Interviewer: The target is a nuclease from Leptolyngbyaceae: MTQDSSDLITQLKAACDNLLWITESEHPFEAFCWQDQTASDLTDEQLLELTHHSIDTIVKTVDLDSFFEFVTQSQDWYSDEEIETMKKYQQLVATLKQHLTHLKVYRLGEIQLDIYIIGQTPNSHLAGITTKAVET

The starting nanobody, numbered sequentially along its chain, is: QVQLQESGGGLVQAGGSLRLSCAVSGIPVEYARIYWYRQAPGKQRELVAIITDDGDTTYADSAKGRFTISRDNTKNTVYLQMDNLKPEDTAVYYCNAKGPFRSYWGQGTQVTVSS

Structure prediction before any mutation:
């Protein structure tokens, strides 16, 4: 780790490595950092522009803990493999909270969704992880 | 270890009926979202029906009014009742269970509808 943004991206990539967001689709997470933006200034219109979505795209937000609740709680049927992956999700949430403040989950679209988990770095940049979902 | 086993496929004449079964082990079916897909030769896999963990159902347009998805939690099995079958319903039918961290697939069962 040599630079704040490079170190953050590397840590976020490592934290979400081999995780899939499971909906009708199965999609990995990707890390990002937008060095020209801050969380305090982010509007839905700016988010849609930054992510190359049309202005009429529906934007909804979800609390971070609520978004990850299903993948961070154990179920009785879990084998060692499920428990290991659940712990990776718990560590991912912890890593996000360790490096970013004002974390929000943005859901862009309706049936085919782009999901952006965005927080603010200590240098006031927007950063986080993104994935995709299909929800019918 | 989660496993899905489809059964109930076969040859049937147009207008006939079949009931497919997806026997699930390793996860209680009420904790998964269960999908039926089908794939005809040379075509992309397409969704047929969904049953959610809370029991809500959704159908593709091609299946509405003819197919019914259901679940028996005591047998840990999901069913696809297919009525008024047409030659275009000919395909390999797969069940798919969406768990929290990965999905699980059965091996498929062939349905062939003759005219």
């Amino acid at each position: 780790m040599t630079q704040d943004s490079s170190d953050l991206i590397t840590q976020l990539k490592a934290a979400c490595d081999n995780l899939l967001w499971i909906t009708e689709s199965e999609h990995p997470f990707e890390a990002f950092c937008w060095q020209d933006q801050t969380a305090s200034d982010l509007t839905d219109e700016q988010l849609l522009e930054l992510t190359h979505h049309s202005i009429d795209t529906i934007v909804k937000t979800v609390d971070l803990d609520s978004f990850f609740e299903f993948v961070t709680q154990s179920q009785d049927w879990y084998s060692d493999e499920e428990i290991e992956t659940m712990k990776k999700y718990q560590q991912l949430v912890a890593t996000l909270k360790q490096h970013l403040t004002h974390l929000k989950v943005y859901r862009l679209g309706e049936i085919q969704l782009d999901i952006y988990i965005i927080g603010q770095t200590p240098n006031s940049h927007l950063a986080g992880i993104t994935t995709k979902a299909v929800e019918t | 270890q989660v496993q899905l086993q489809e059964s109930g496929g076969g040859l049937v004449q147009a207008g006939g009926s079949l009931r497919l079964s997806c026997a699930v082990s390793g996860i209680p079916v009420e904790y998964a979202r269960i999908y039926w897909y089908r794939q005809a030769p040379g075509k992309q896999r397409e969704l047929v029906a969904i049953i959610t963990d809370d029991g809500d159902t959704t159908y593709a347009d091609s299946a509405k009014g003819r197919f019914t998805i259901s679940r028996d939690n005591t047998k840990n099995t999901v069913y696809l009742q297919m009525d008024n079958l047409k030659p275009e319903d000919t395909a390999v039918y797969y069940c798919n269970a969406k768990g929290p961290f990965r999905s699980y697939w059965g091996q498929g069962t062939q349905v062939t509808v003759s005219s």

Designer: All structures and outcomes here come from computation, and none from experiment.

Interviewer: What does G99S do in the binder's CDR3?

Designer: It ranks far lower. Glycine only grazes target I22, and serine adds a faint touch on W77. Binder R33 gains a salt bridge to target E24, but R33 and K98 lose hydrogen bonds to the target's backbone, and P100 leaves W77. The side chain may unsettle this loop.

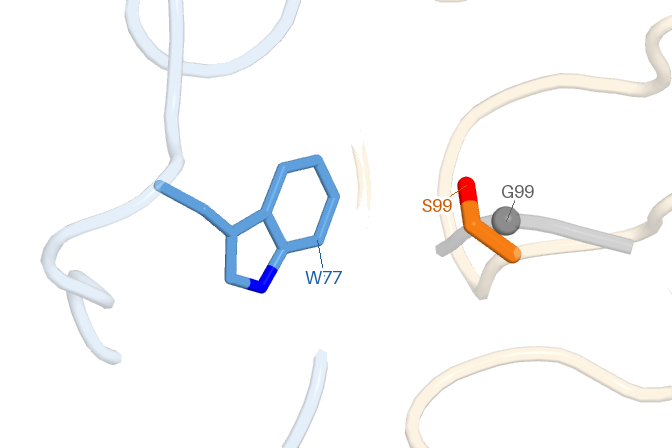
G99S beside target W77, with the old side chain gray, the new one orange and the target blue. In every panel, a dashed line is a polar contact in that particular model; the text counts only contacts that most of the models share.

Interviewer: And S103D, further along CDR3?

Designer: The modelled interaction gets weaker. Serine hydrogen-bonds to target E26, whereas aspartate puts a negative charge beside it. Repulsion is the likely cause, and binder K98 also loses contacts with target I22 and E24.

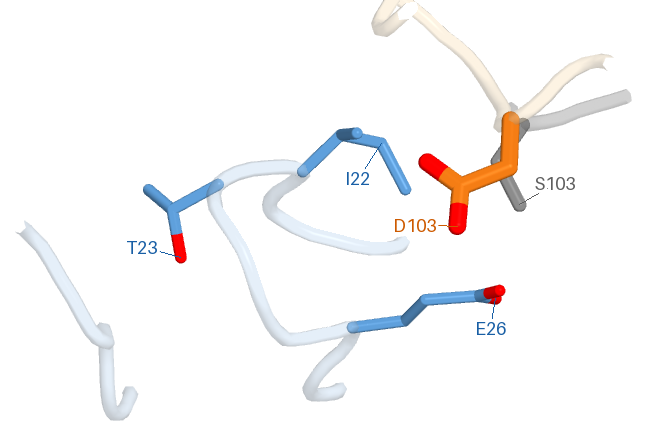
S103D with target I22, T23 and E26.

Interviewer: What about R33K in CDR1?

Designer: The ranking is about unchanged. Arginine hydrogen-bonds to the backbone of target I22, while lysine finds no lasting partner, so that bond appears dispensable. The starting design remains the baseline.

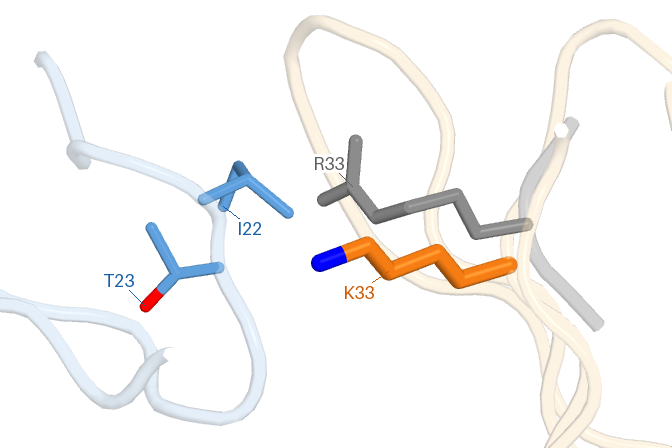
R33K with target I22 and T23.

Interviewer: How does G99S/F101V fare?

Designer: It is computed to be favorable and becomes the baseline. Binder S99 now rests against target W77. Valine keeps phenylalanine's contacts with target V71, Y78, E82 and T85, giving up M86 and Y89. Since G99S alone ranks far lower, the smaller residue may let the loop accommodate serine, though there is no F101V-only mutant to compare.

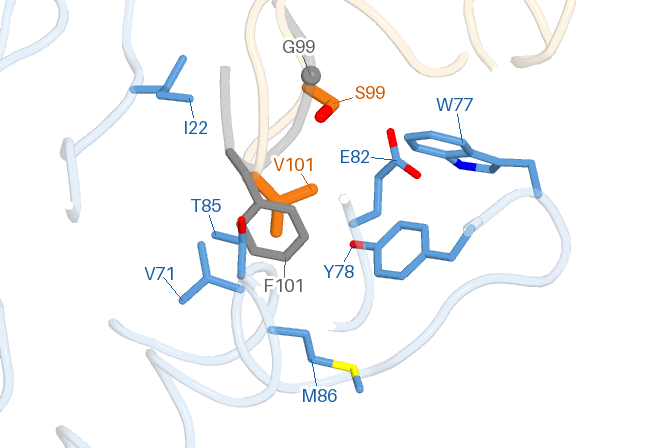
G99S/F101V with target I22, V71, W77, Y78, E82, T85 and M86.

Interviewer: Back in CDR1, what about G26F/I27V?

Designer: Computed binding goes down. Position 26 trades a faint touch on target W77 for one on S79, so the ring finds little to cover. Valine still meets W77, as isoleucine does, but binder V2 loses W77 and R102 loses a salt bridge to target E82. Either substitution could be responsible.

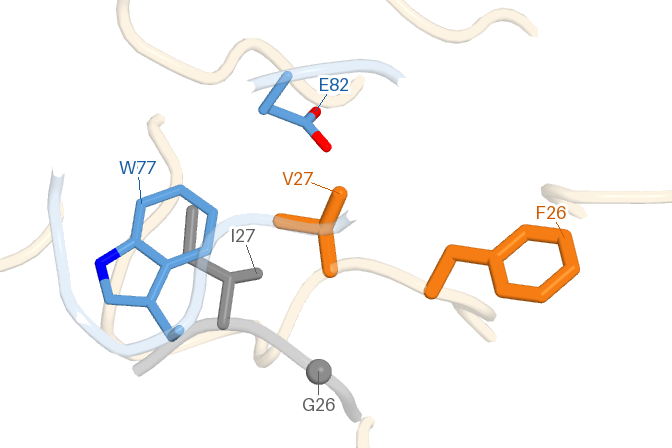
G26F/I27V with target W77 and E82.

Interviewer: And A32L, in the same loop?

Designer: It ranks higher and is carried forward. Neither side chain makes sustained contact with the target, so the effect is presumably indirect. Binder V2 gains a backbone hydrogen bond to target E81, I27 reaches S79 and K98 reaches E26, while some contacts with W77 and F70 disappear. Leucine may reposition the loops.

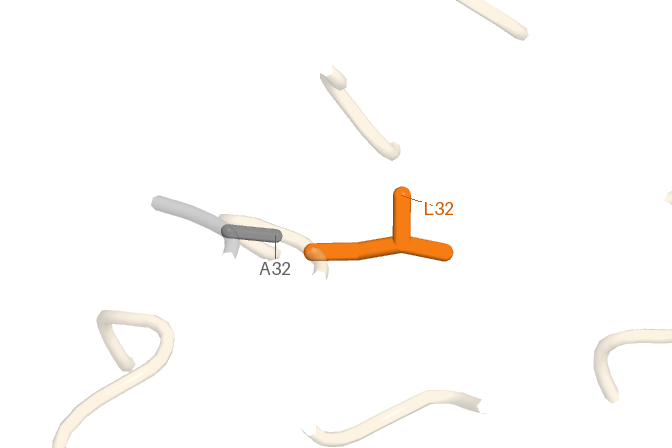
A32L, with no target residue near enough to be drawn.

Interviewer: What happens with S99G/R102F?

Designer: The pair is predicted to diminish binding. In this baseline, S99 touches target W77 and hydrogen-bonds to E82; glycine does neither. R102 lies along target E81, E82 and T85, while phenylalanine meets W77 and E82. Both changes remove polar groups from an acidic patch, but their effects can't be separated.

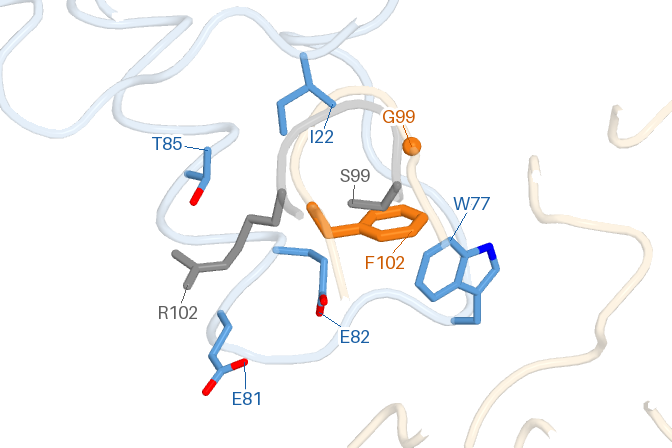
S99G/R102F with target I22, W77, E81, E82 and T85.

Interviewer: What about Y35H?

Designer: It is computed to be unfavorable. Histidine keeps tyrosine's packing against target E24 and even adds a hydrogen bond, so the local contacts don't explain the drop. Binder V2, I27 and K98 each lose a contact, which may outweigh the gain.

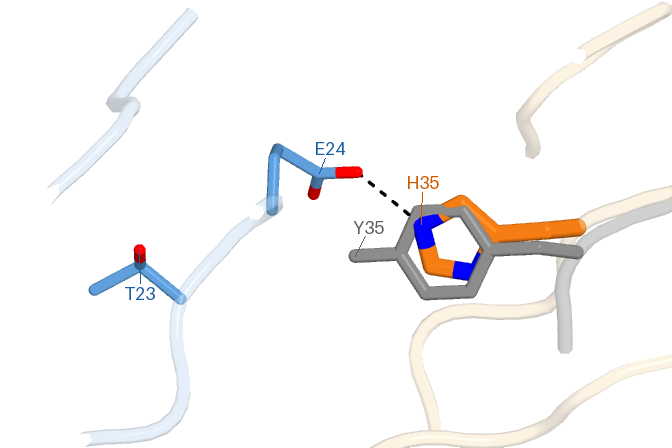
Y35H with target T23 and E24.

Interviewer: How does S99R do?

Designer: Computed binding goes down sharply. Arginine still touches target W77 and replaces serine's hydrogen bond to E82 with a salt bridge. However, binder V2, I27 and K98 lose their contacts with target E81, S79 and E26, respectively. The charge suits the site, but the bulk probably doesn't.

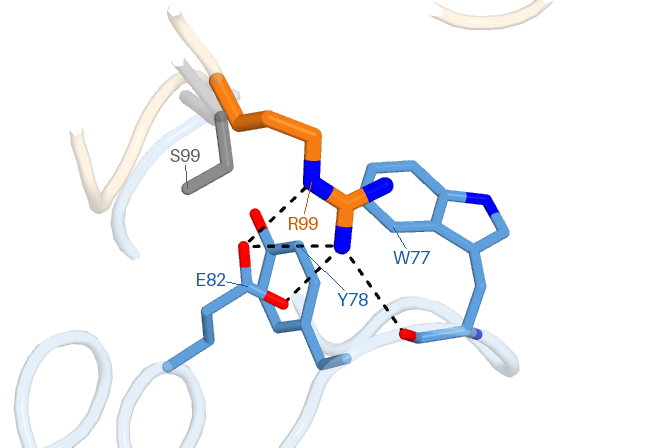
S99R with target W77, Y78 and E82.

Interviewer: And N96Q/R102S, both in CDR3?

Designer: The mutant ranks about level, so the baseline stays. Glutamine hydrogen-bonds to target E26, which asparagine only brushes. Serine gives up arginine's contacts with target E81 and T85 but hydrogen-bonds to E82. Gains may offset losses, or both substitutions may be neutral.

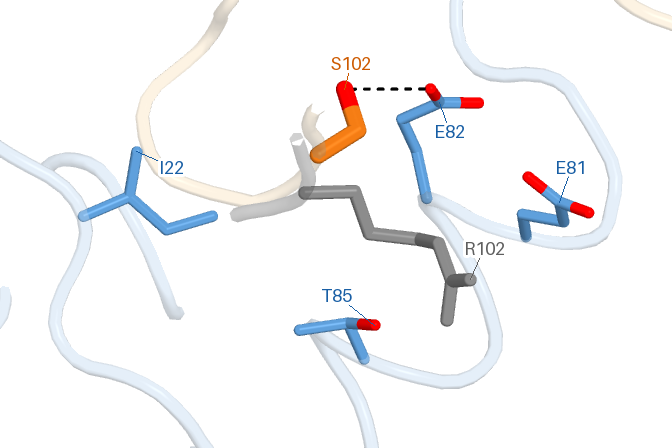
R102S with target I22, E81, E82 and T85.

Interviewer: What does Y104R do?

Designer: It is predicted to boost binding and joins the baseline. Tyrosine lies against target E82 and hydrogen-bonds to it, whereas arginine forms salt bridges with both E81 and E82. A long, positive side chain seems well matched to these adjacent helix glutamates.

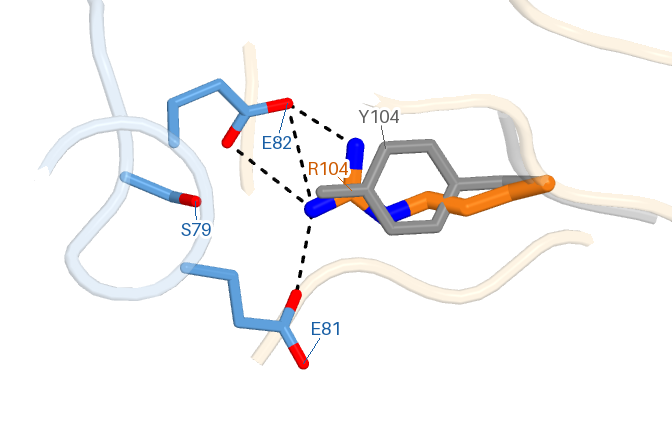
Y104R with target S79, E81 and E82.

Interviewer: And R104S at that position?

Designer: The modelled interaction gets much weaker. Both salt bridges vanish, and the short, neutral serine holds no contact with the target. Binder S99 also loses its hydrogen bond to target E82. That supports a need for reach and charge here.

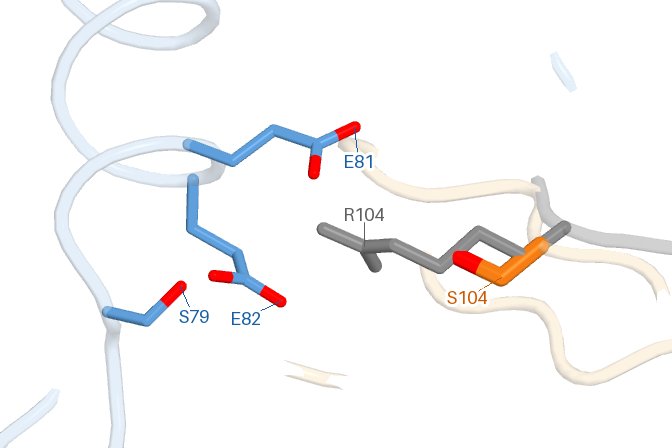
R104S with target S79, E81 and E82.

Interviewer: What about R102W?

Designer: It ranks far lower. In the baseline, arginine lies along target E81, E82 and T85, with a salt bridge to E81. The tryptophan mutant can't be placed reliably, so its contacts are unknown. Since serine is tolerated here alongside N96Q, bulk may matter more than the lost charge.

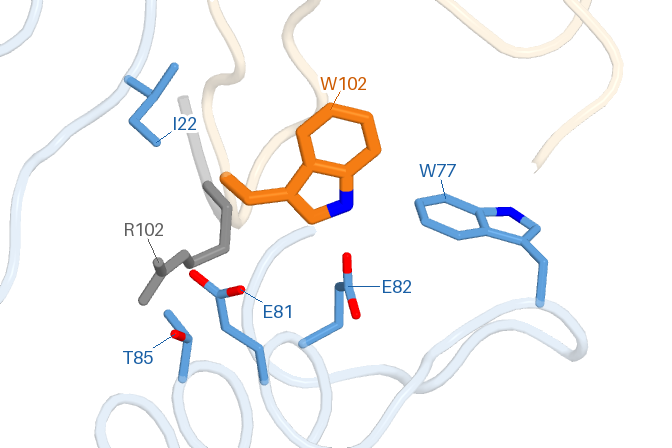
R102W with target I22, W77, E81, E82 and T85.

Interviewer: How does K98N fare?

Designer: It is computed to be strongly unfavorable. Lysine lies across target I22, T23 and E26, and with asparagine the binding arrangement becomes uncertain. A shorter, uncharged side chain plausibly fails to anchor CDR3 on this acidic loop.

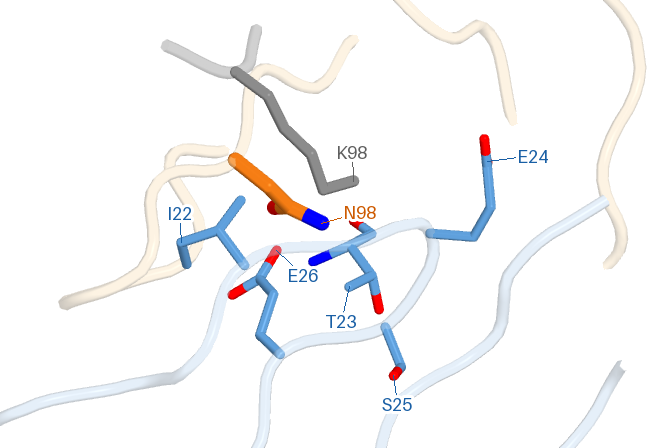
K98N laid onto the earlier design's pose, with target I22, T23, E24, S25 and E26.

Interviewer: And Y31K in CDR1?

Designer: Computed binding holds about steady, and tyrosine stays. Both residues lie against target W77, so lysine's hydrocarbon stretch can apparently stand in for the ring.

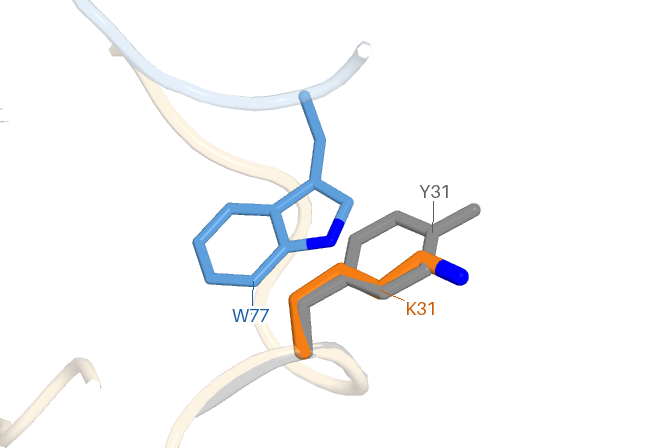
Y31K with target W77.

Interviewer: Which design is best overall?

Designer: The one carrying A32L/G99S/F101V/Y104R. It ranks far higher than the start, with a confidently predicted interface: QVQLQESGGGLVQAGGSLRLSCAVSGIPVEYLRIYWYRQAPGKQRELVAIITDDGDTTYADSAKGRFTISRDNTKNTVYLQMDNLKPEDTAVYYCNAKSPVRSRWGQGTQVTVSS

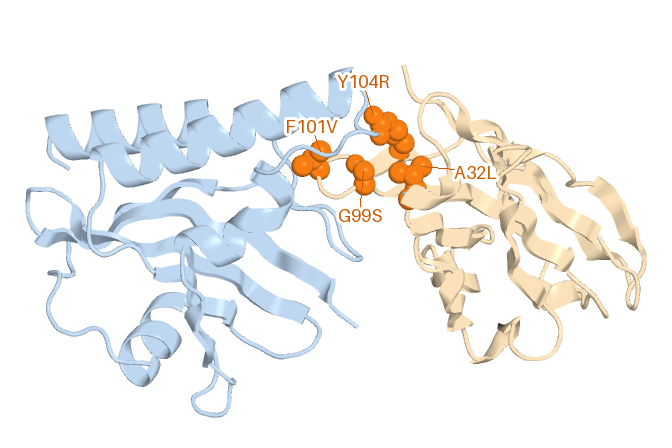
The final complex, with the target pale blue, the binder pale orange and the side chains that differ from the start as orange spheres.

Interviewer: What does this target want from a binder?

Designer: The predictions favor a CDR3 that spans two acidic patches. At the target's E24–E26 loop, they prefer the binder's long, positive K98, a neutral hydrogen-bonding S103, and tyrosine over histidine at 35. At target E81 and E82, they favor arginine at 104, with R102 alongside.

Nearby, the binder's small S99 works in combination with V101, which sits against target V71, T85 and Y89. Binder I27, Y31 and P100 cover target W77, and L32 seems to help indirectly.

The predictions argue against a negative charge at binder position 103, short neutral residues at 98 or 104, arginine at 99 and bulky aromatics at 102. A new hydrogen bond or salt bridge is not enough on its own, since several lower-ranking mutants gain one.